# Mutating a minibinder against a Paenibacillus YetF domain

The target is a YetF C-terminal domain-containing protein from *Paenibacillus* sp. UNC496MF, and the sequence used here may be just one domain of it.

Target sequence: MAVPVIQEGKPIVEILRKLGMSMDDLEKRLRMAGISQMEDIRTGTLETNGELGYELYPRAKPLCMELSAANGND

The binder is an 88-residue helical miniprotein.

Starting sequence: SEKRRAYHDLRMAVNRAAVRNPDVPLEIVDIVQKSLDDPSLLTPKRVKEIKKVFKEKAKEAKAKGDKQREKDAKAALKAFKRFLKANQ

A model of the two together, with the target as the first chain:
Amino acid sequence: MAVPVIQEGKPIVEILRKLGMSMDDLEKRLRMAGISQMEDIRTGTLETNGELGYELYPRAKPLCMELSAANGND
Amino acid sequence: SEKRRAYHDLRMAVNRAAVRNPDVPLEIVDIVQKSLDDPSLLTPKRVKEIKKVFKEKAKEAKAKGDKQREKDAKAALKAFKRFLKANQ
């Protein structure tokens, strides 16, 4: 069962408390996932295996995806 | 910008202190977080209350020898004061 830990680029304090997870622990998992800024994460979940599942805001996605949306043909 | 950094630093410091110490009231965390989006919510009474909470948690943590809780509470207070200055 996946547990929400980040919403709209912000940690969910009451859930981190319940999990016994510090902000340092959460930031470490972000670094392991290659994410430099929590603010880039739209939603973040802690999976049962301890890994961070996440969805990024569009502005944090590769530039080529933005160009494809703007062109509309490719 | 310098103002955006003060907002970011406060958001992070308050979250860190609140996660570290369950005795930090979630109501205080909520008020601070909402004030980052709308500083007009910070009445003089709320400012005093927020400062009092983090001062008290730092003092309590020091008395218990909990260095991490003390550090995080002090950092939240310092970041809050800087945020207030940036918003004057």

The site combines the target's hydrophobic Pro11, Val13, Leu16 and Met23 with charged residues, including Lys10, Arg17, Asp24, Glu27 and Glu39. All structures and outcomes here are model predictions, untested by experiment. Each variant mutates the best binder so far, called the baseline, and is compared with it.

## Val19→Ile/Asn21→Asp

This pair is predicted to be beneficial and becomes the baseline. In the binder's first helix, Ile19 keeps valine's contacts with target Val13, Leu16, Ser22 and Met23, and also reaches Pro11. In the following loop, Asp21 preserves a backbone hydrogen bond to target Arg17. Fuller hydrophobic packing could explain the gain, as could a negative charge near that arginine.

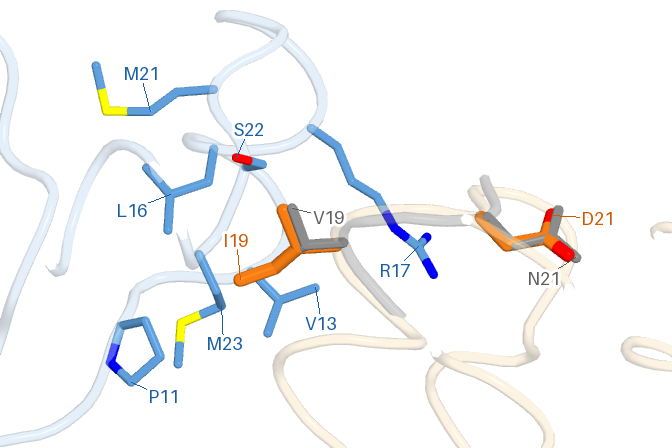
Val19→Ile/Asn21→Asp near target Pro11, Val13, Leu16, Arg17 and Met23, with old side chains gray, new ones orange and target residues blue. Dashes in these pictures mark polar contacts in a single prediction; the description keeps to bonds found in a majority of the models.

## Asn15→Ser/Pro22→Gln/Glu56→Gln

Together these give a predicted gain, and all three are carried forward. Ser15 in helix 1 still touches target Pro11, the loop's Gln22 holds target Arg17 as proline did, and position 56 in helix 3 makes no lasting contact. The differences lie elsewhere: binder Arg11 gains contacts with target Gly9 and Glu39, and binder Met12 with Glu27. A smaller residue at 15 may let the helix settle differently, though no mutation is isolated.

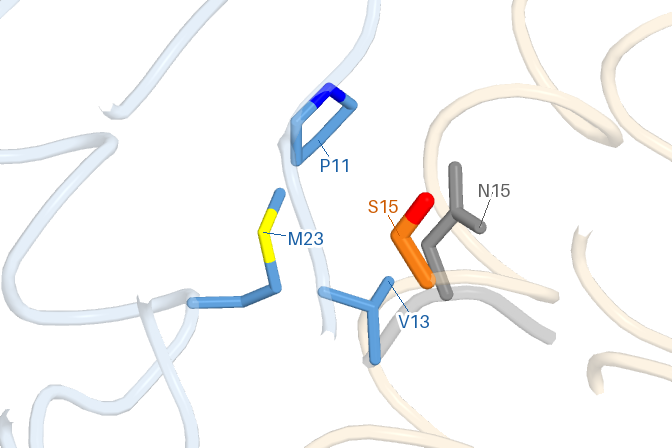
Asn15→Ser beside target Pro11, Val13 and Met23.

## Ile19→Val/Asp21→Trp/Leu36→His

The combination is predicted to be strongly deleterious. Val19 and Trp21 keep their predecessors' contacts, but His36 in helix 2 loses leucine's packing against target Lys10. Binder Arg11 and Met12 also give up their new contacts. Leucine may suit the lysine's hydrocarbon stem better than polar histidine does, although all three mutations could contribute.

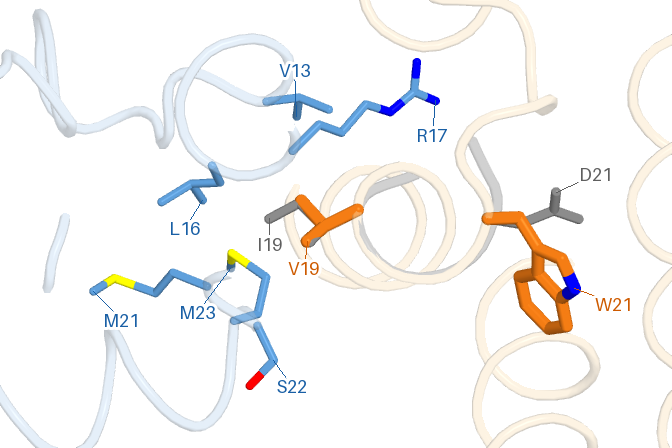
Ile19→Val/Asp21→Trp with target Val13, Leu16, Arg17 and Met23.

## Gln22→Glu/Gln33→Asp

Here the result is a predicted loss. Glu22 maintains the loop's contacts with target Arg17. In helix 2, Asp33 still touches target Lys10 but drops the hydrogen bond to the Pro11 backbone. Aspartate is shorter than glutamine and lacks its donor amide, which plausibly accounts for the missing bond.

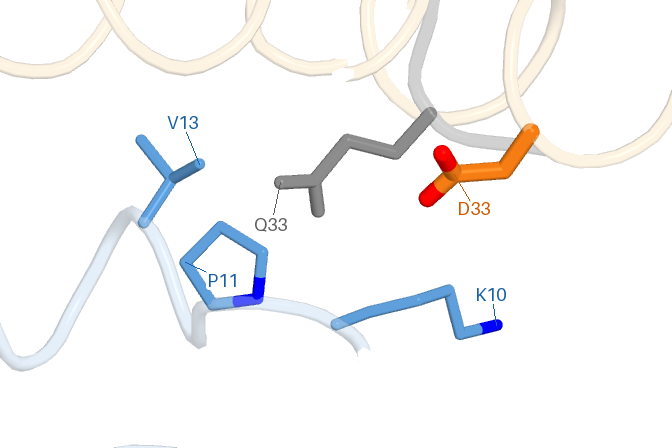
Gln33→Asp next to target Lys10, Pro11 and Val13.

## Ser15→Leu/Arg16→Tyr

These neighboring helix 1 mutations are predicted to be highly damaging. Leu15 extends to target Met23, while Tyr16 replaces a salt bridge to target Glu27 with a hydrogen bond. Binder Met12 loses its packing on both of those residues, suggesting that the added bulk disturbs the helix's fit.

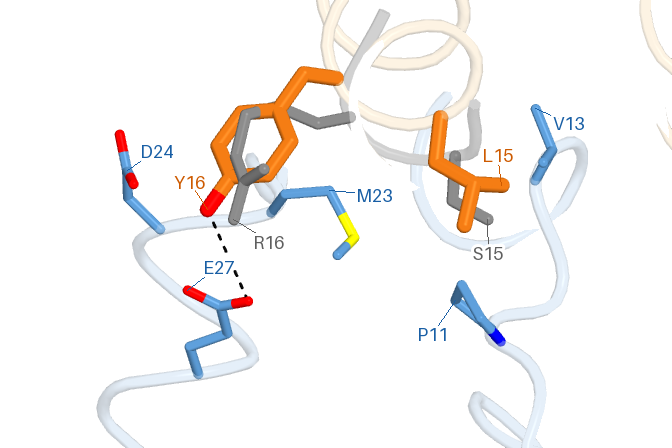
Ser15→Leu/Arg16→Tyr facing target Pro11, Met23 and Glu27.

## Ser15→Val

This single mutation brings a large predicted loss. Valine adds target Val13 and Met23 to serine's contact with Pro11, but binder Ile19 loses its hold on Val13. Valine's branching may crowd this spot, and it is not especially favorable in a helix. Touching more of the target does not guarantee a better design.

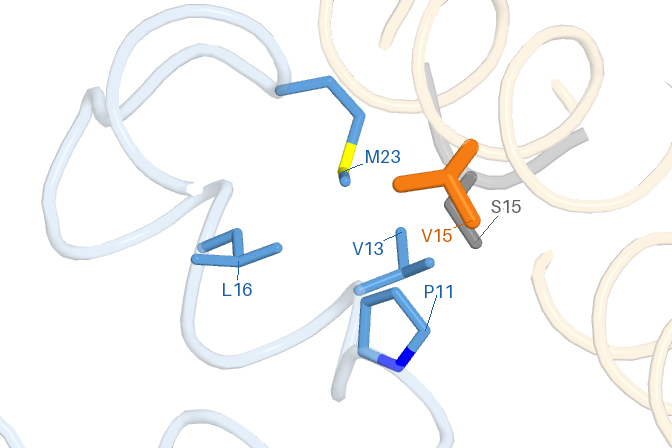
Ser15→Val among target Pro11, Val13, Leu16 and Met23.

## Arg16→Glu

Reversing this charge is predicted to be neutral, so the baseline keeps arginine. Glu16 gives up the salt bridge to target Glu27, but still packs against Met23 and adds a hydrogen bond to its backbone. Either the new bond compensates or the salt bridge contributes little.

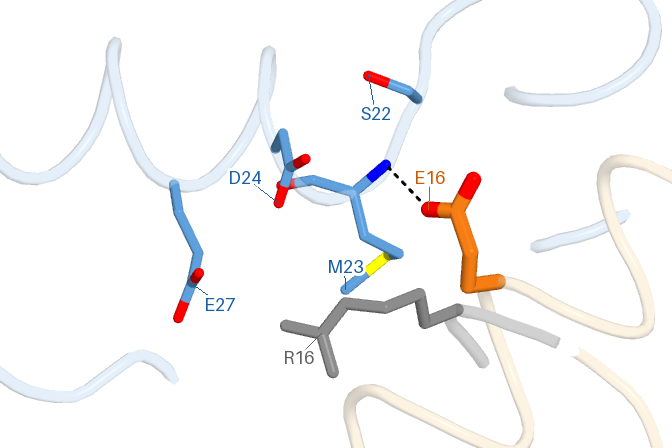
Arg16→Glu near target Met23, Asp24 and Glu27.

## Asp21→Glu/Leu26→Asp/Gln33→Leu

The trio is predicted to be severely deleterious. Glu21 retains the loop's backbone bond. In helix 2, Asp26 trades leucine's packing on target Val13, Glu14 and Arg17 for a salt bridge to Arg17. Leu33 loses glutamine's contacts with target Lys10 and Pro11 and only grazes Val13. The new charge pair seems a poor return for so much lost contact.

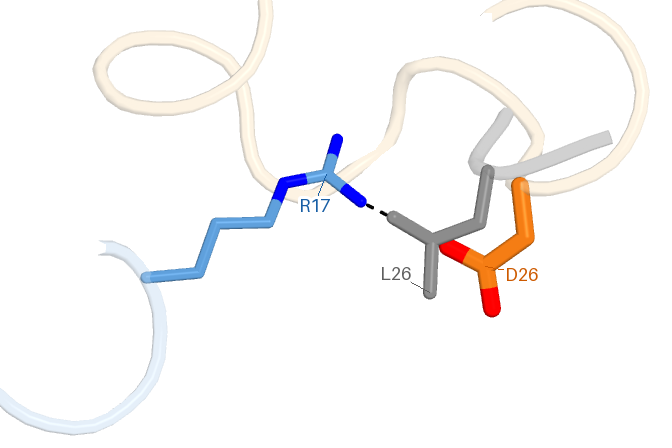
Leu26→Asp beside target Arg17, with the old binder laid onto the new pose.

## Arg20→Gly/Asp21→Glu/Gln22→Asn

Changing these consecutive residues produces a steep predicted loss. Position 20, at the end of helix 1, has no stable target contact either way, and Glu21 keeps its backbone bond. Asn22, however, scarcely reaches target Arg17. Glycine's flexibility may loosen the turn that positions this loop.

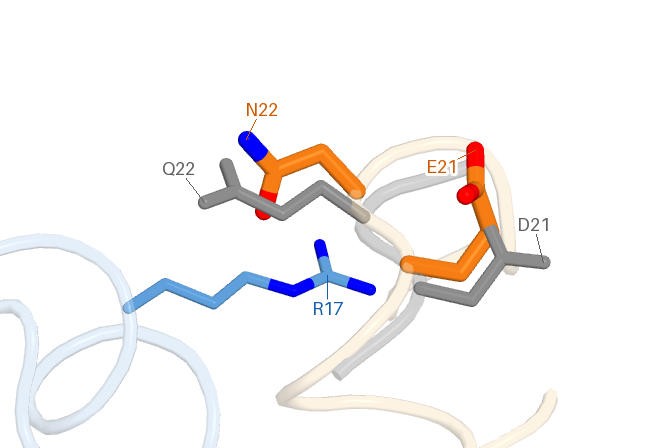
Asp21→Glu/Gln22→Asn around target Arg17.

## Gln22→Asn/Gln33→Ile

This variant is predicted to be very damaging. Asn22 now keeps the loop's contacts with target Arg17 and even adds a hydrogen bond. Ile33 packs on target Lys10 but cannot hydrogen-bond to the Pro11 backbone. That bond disappears with aspartate, leucine and isoleucine alike, which points to a role for glutamine, though position 33 never changes alone.

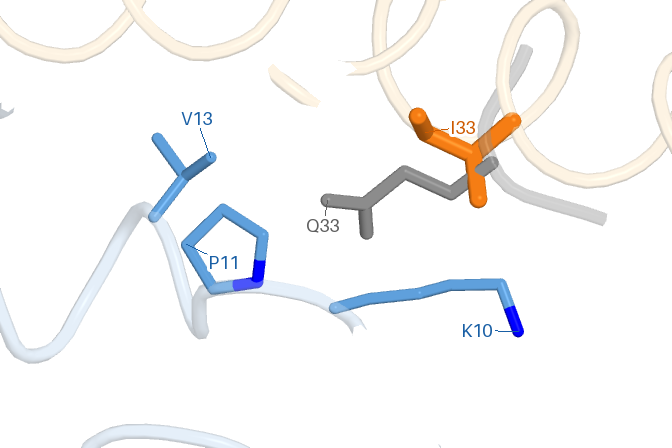
Gln33→Ile with target Lys10, Pro11 and Val13.

## Arg20→Tyr/Leu26→Gly

A large loss is predicted for this pair. Tyr20 finds no lasting partner on the target, and Gly26 abandons the packing against target Val13, Glu14 and Arg17. Binder Gln22 also loses its backbone bond to Arg17. Glycine probably leaves a gap at the interface and may weaken helix 2.

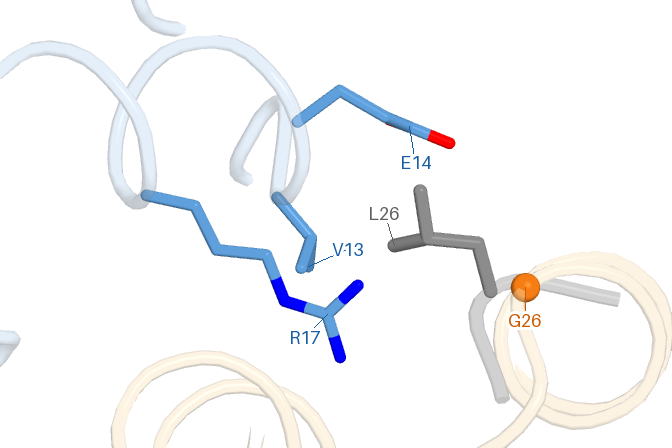
Leu26→Gly opposite target Val13, Glu14 and Arg17.

## Arg11→Asn

This mutation is predicted to be highly advantageous and joins the baseline. In helix 1, arginine forms a salt bridge with target Glu39 but also puts positive charge close to target Lys10. Asparagine keeps the hydrogen bond to the target's Gly9 backbone, hydrogen-bonds to Glu39 and packs against Lys10. Binder Tyr7 gains packing on Glu39 too. A compact, neutral amide appears to satisfy the polar partners without the repulsion.

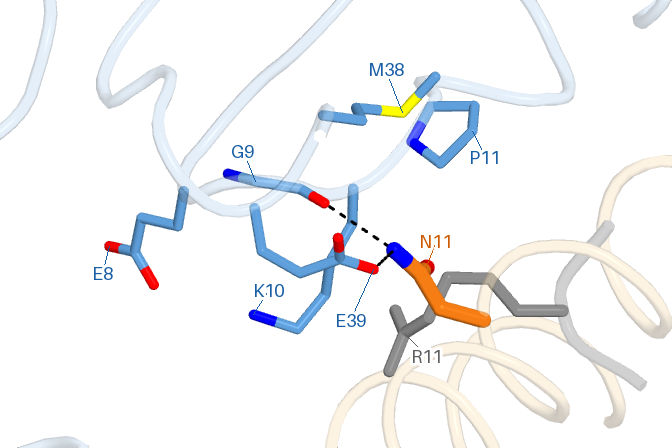
Arg11→Asn amid target Gly9, Lys10 and Glu39.

## Gln68→Arg

The substitution is predicted to be tolerated, with no clear gain, and is not kept. Position 68 lies in helix 4, where neither side chain makes sustained contact with the target.

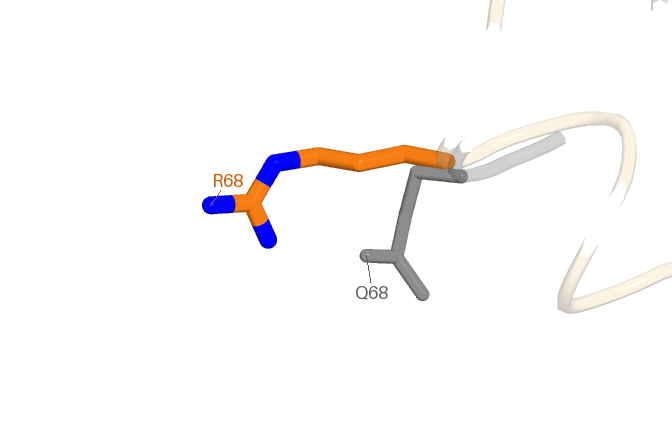
Gln68→Arg, with no target residue close enough to be drawn.

## Leu26→Ile

Swapping these isomers is predicted to be neutral, and leucine stays. Ile26 packs on target Val13 and Glu14 but no longer on Arg17, and binder Gln22 loses its backbone bond to that arginine. Keeping a sizable hydrophobic side chain here seems to matter more than its exact shape.

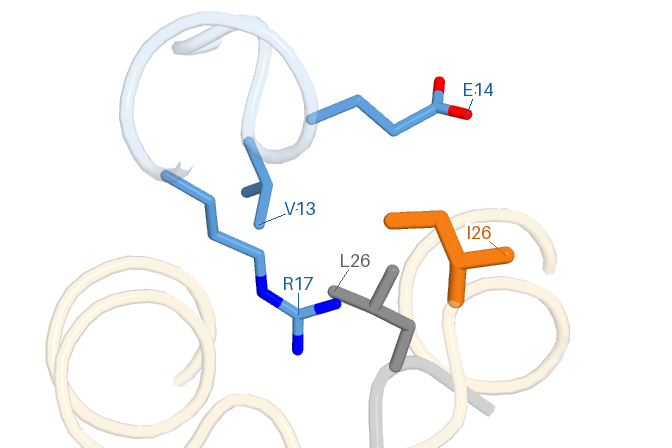
Leu26→Ile against target Val13, Glu14 and Arg17.

## Pro39→Val/Asn87→Glu

Neither gain nor loss is predicted, so the baseline stands. Binder position 39 is in a loop and position 87 in helix 4. Neither engages the target consistently before or after, which fits the unchanged outcome.

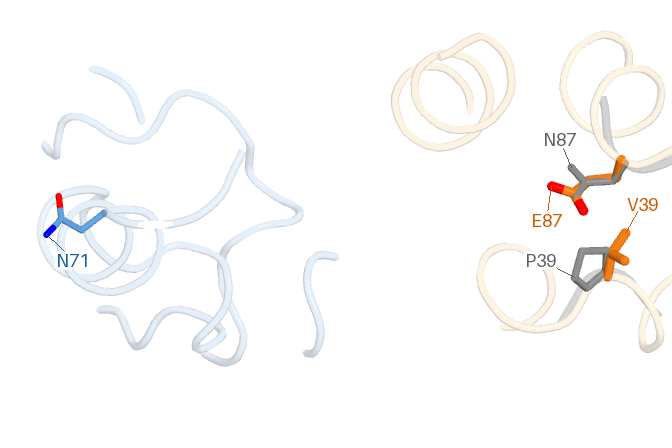
Pro39→Val/Asn87→Glu, shown with target Asn71.

## Arg16→Tyr/Ala18→Leu/Asp37→Trp

This set is predicted to be strongly deleterious. In helix 1, Tyr16 replaces salt bridges to target Asp24 and Glu27 with hydrogen bonds and packing, while Leu18 keeps the backbone bond to target Arg17. In helix 2, Trp37 spreads over target Glu8, Gly9, Lys10 and Tyr57 but forfeits aspartate's salt bridge to Lys10. Binder Asn11, Met12 and Gln22 all lose contacts, so the larger residues may be displacing useful interactions.

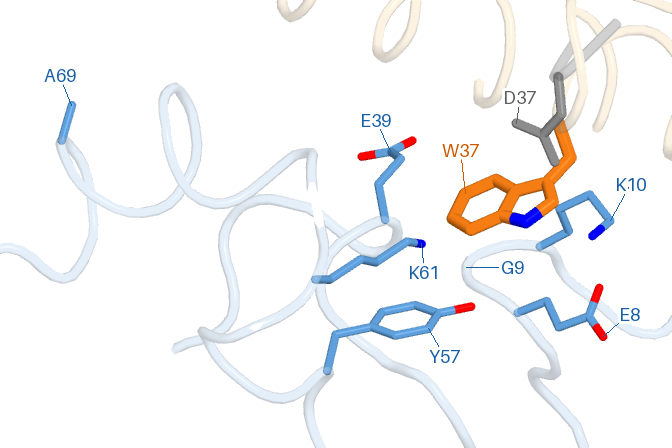
Asp37→Trp near target Glu8, Gly9, Lys10 and Tyr57.

## Ser1→Lys/Arg4→Lys

These mutations at the binder's N-terminus yield a predicted loss. Position 1 has no regular target contact, and Lys4 in helix 1 loses only arginine's faint touch on target Gln37. The contacts do not explain the result.

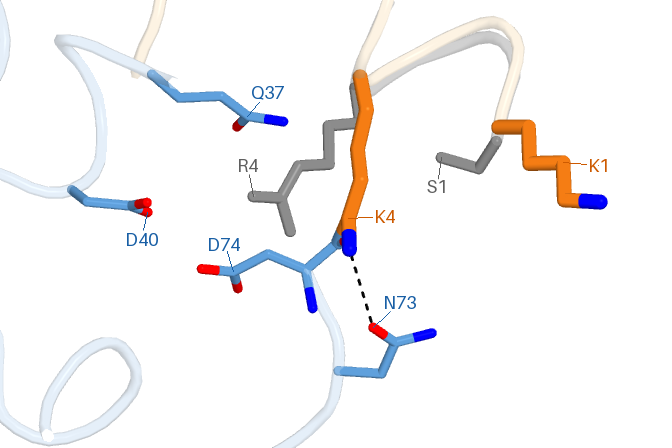
Ser1→Lys/Arg4→Lys, with target Gln37 and Asp40.

## His8→Asn/Asn11→Tyr

The two helix 1 mutations are predicted to be severely damaging. Asn8 loses histidine's hydrogen bond and packing with target Glu39. Tyr11 gives up the bonds to target Gly9 and Glu39, lying instead against Lys10 and Pro11 and bonding to the latter's backbone. The binder shifts on the target, and its Tyr7 also leaves Glu39, consistent with the loss of a polar anchor.

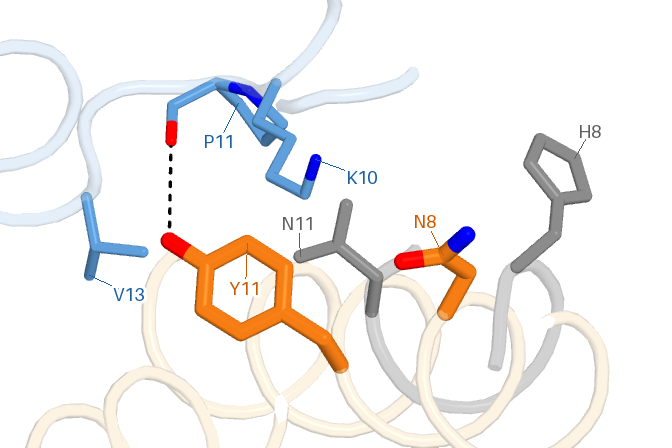
His8→Asn/Asn11→Tyr near target Lys10, Pro11 and Val13, with the old binder laid onto the new pose.

## The final design

The best design carries Arg11→Asn/Asn15→Ser/Val19→Ile/Asn21→Asp/Pro22→Gln/Glu56→Gln. It represents a large predicted gain over the start, and its interface is modelled with confidence.

Final sequence: SEKRRAYHDLNMAVSRAAIRDQDVPLEIVDIVQKSLDDPSLLTPKRVKEIKKVFKQKAKEAKAKGDKQREKDAKAALKAFKRFLKANQ

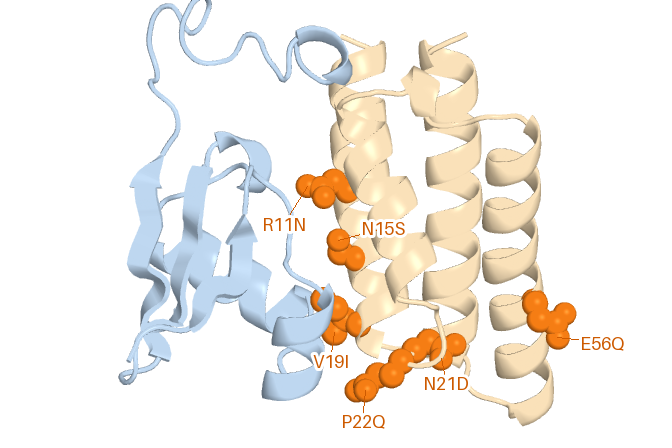
The final complex, with the target pale blue, the binder pale orange and the side chains that differ from the start as orange spheres.

## What this target wants

The predictions favor a hydrophobic center, with binder Ile19 on target Val13, Leu16 and Met23, supported by binder Met12 and Val29. Binder position 26 suits leucine or isoleucine, while position 15 does best with a small serine.

Around that center, they favor well-placed polar groups. The clearest case is neutral Asn at binder position 11, which links target Gly9 and Glu39 without repelling Lys10, while binder Tyr7 and His8 also engage Glu39. In helix 2, Gln33 bonds to the target's Pro11 backbone, and Leu36 and Asp37 meet Lys10. The binder's backbone at 18, 21, 22 and 24 holds target Arg17. Binder position 16 accepts either arginine or glutamate.

The changes to avoid are arginine at binder position 11 and valine at 15. On evidence from combined mutations, the predictions also disfavor removing the hydrophobic side chain at 26, replacing Gln33, and putting bulky residues at 11, 15, 16 or 37.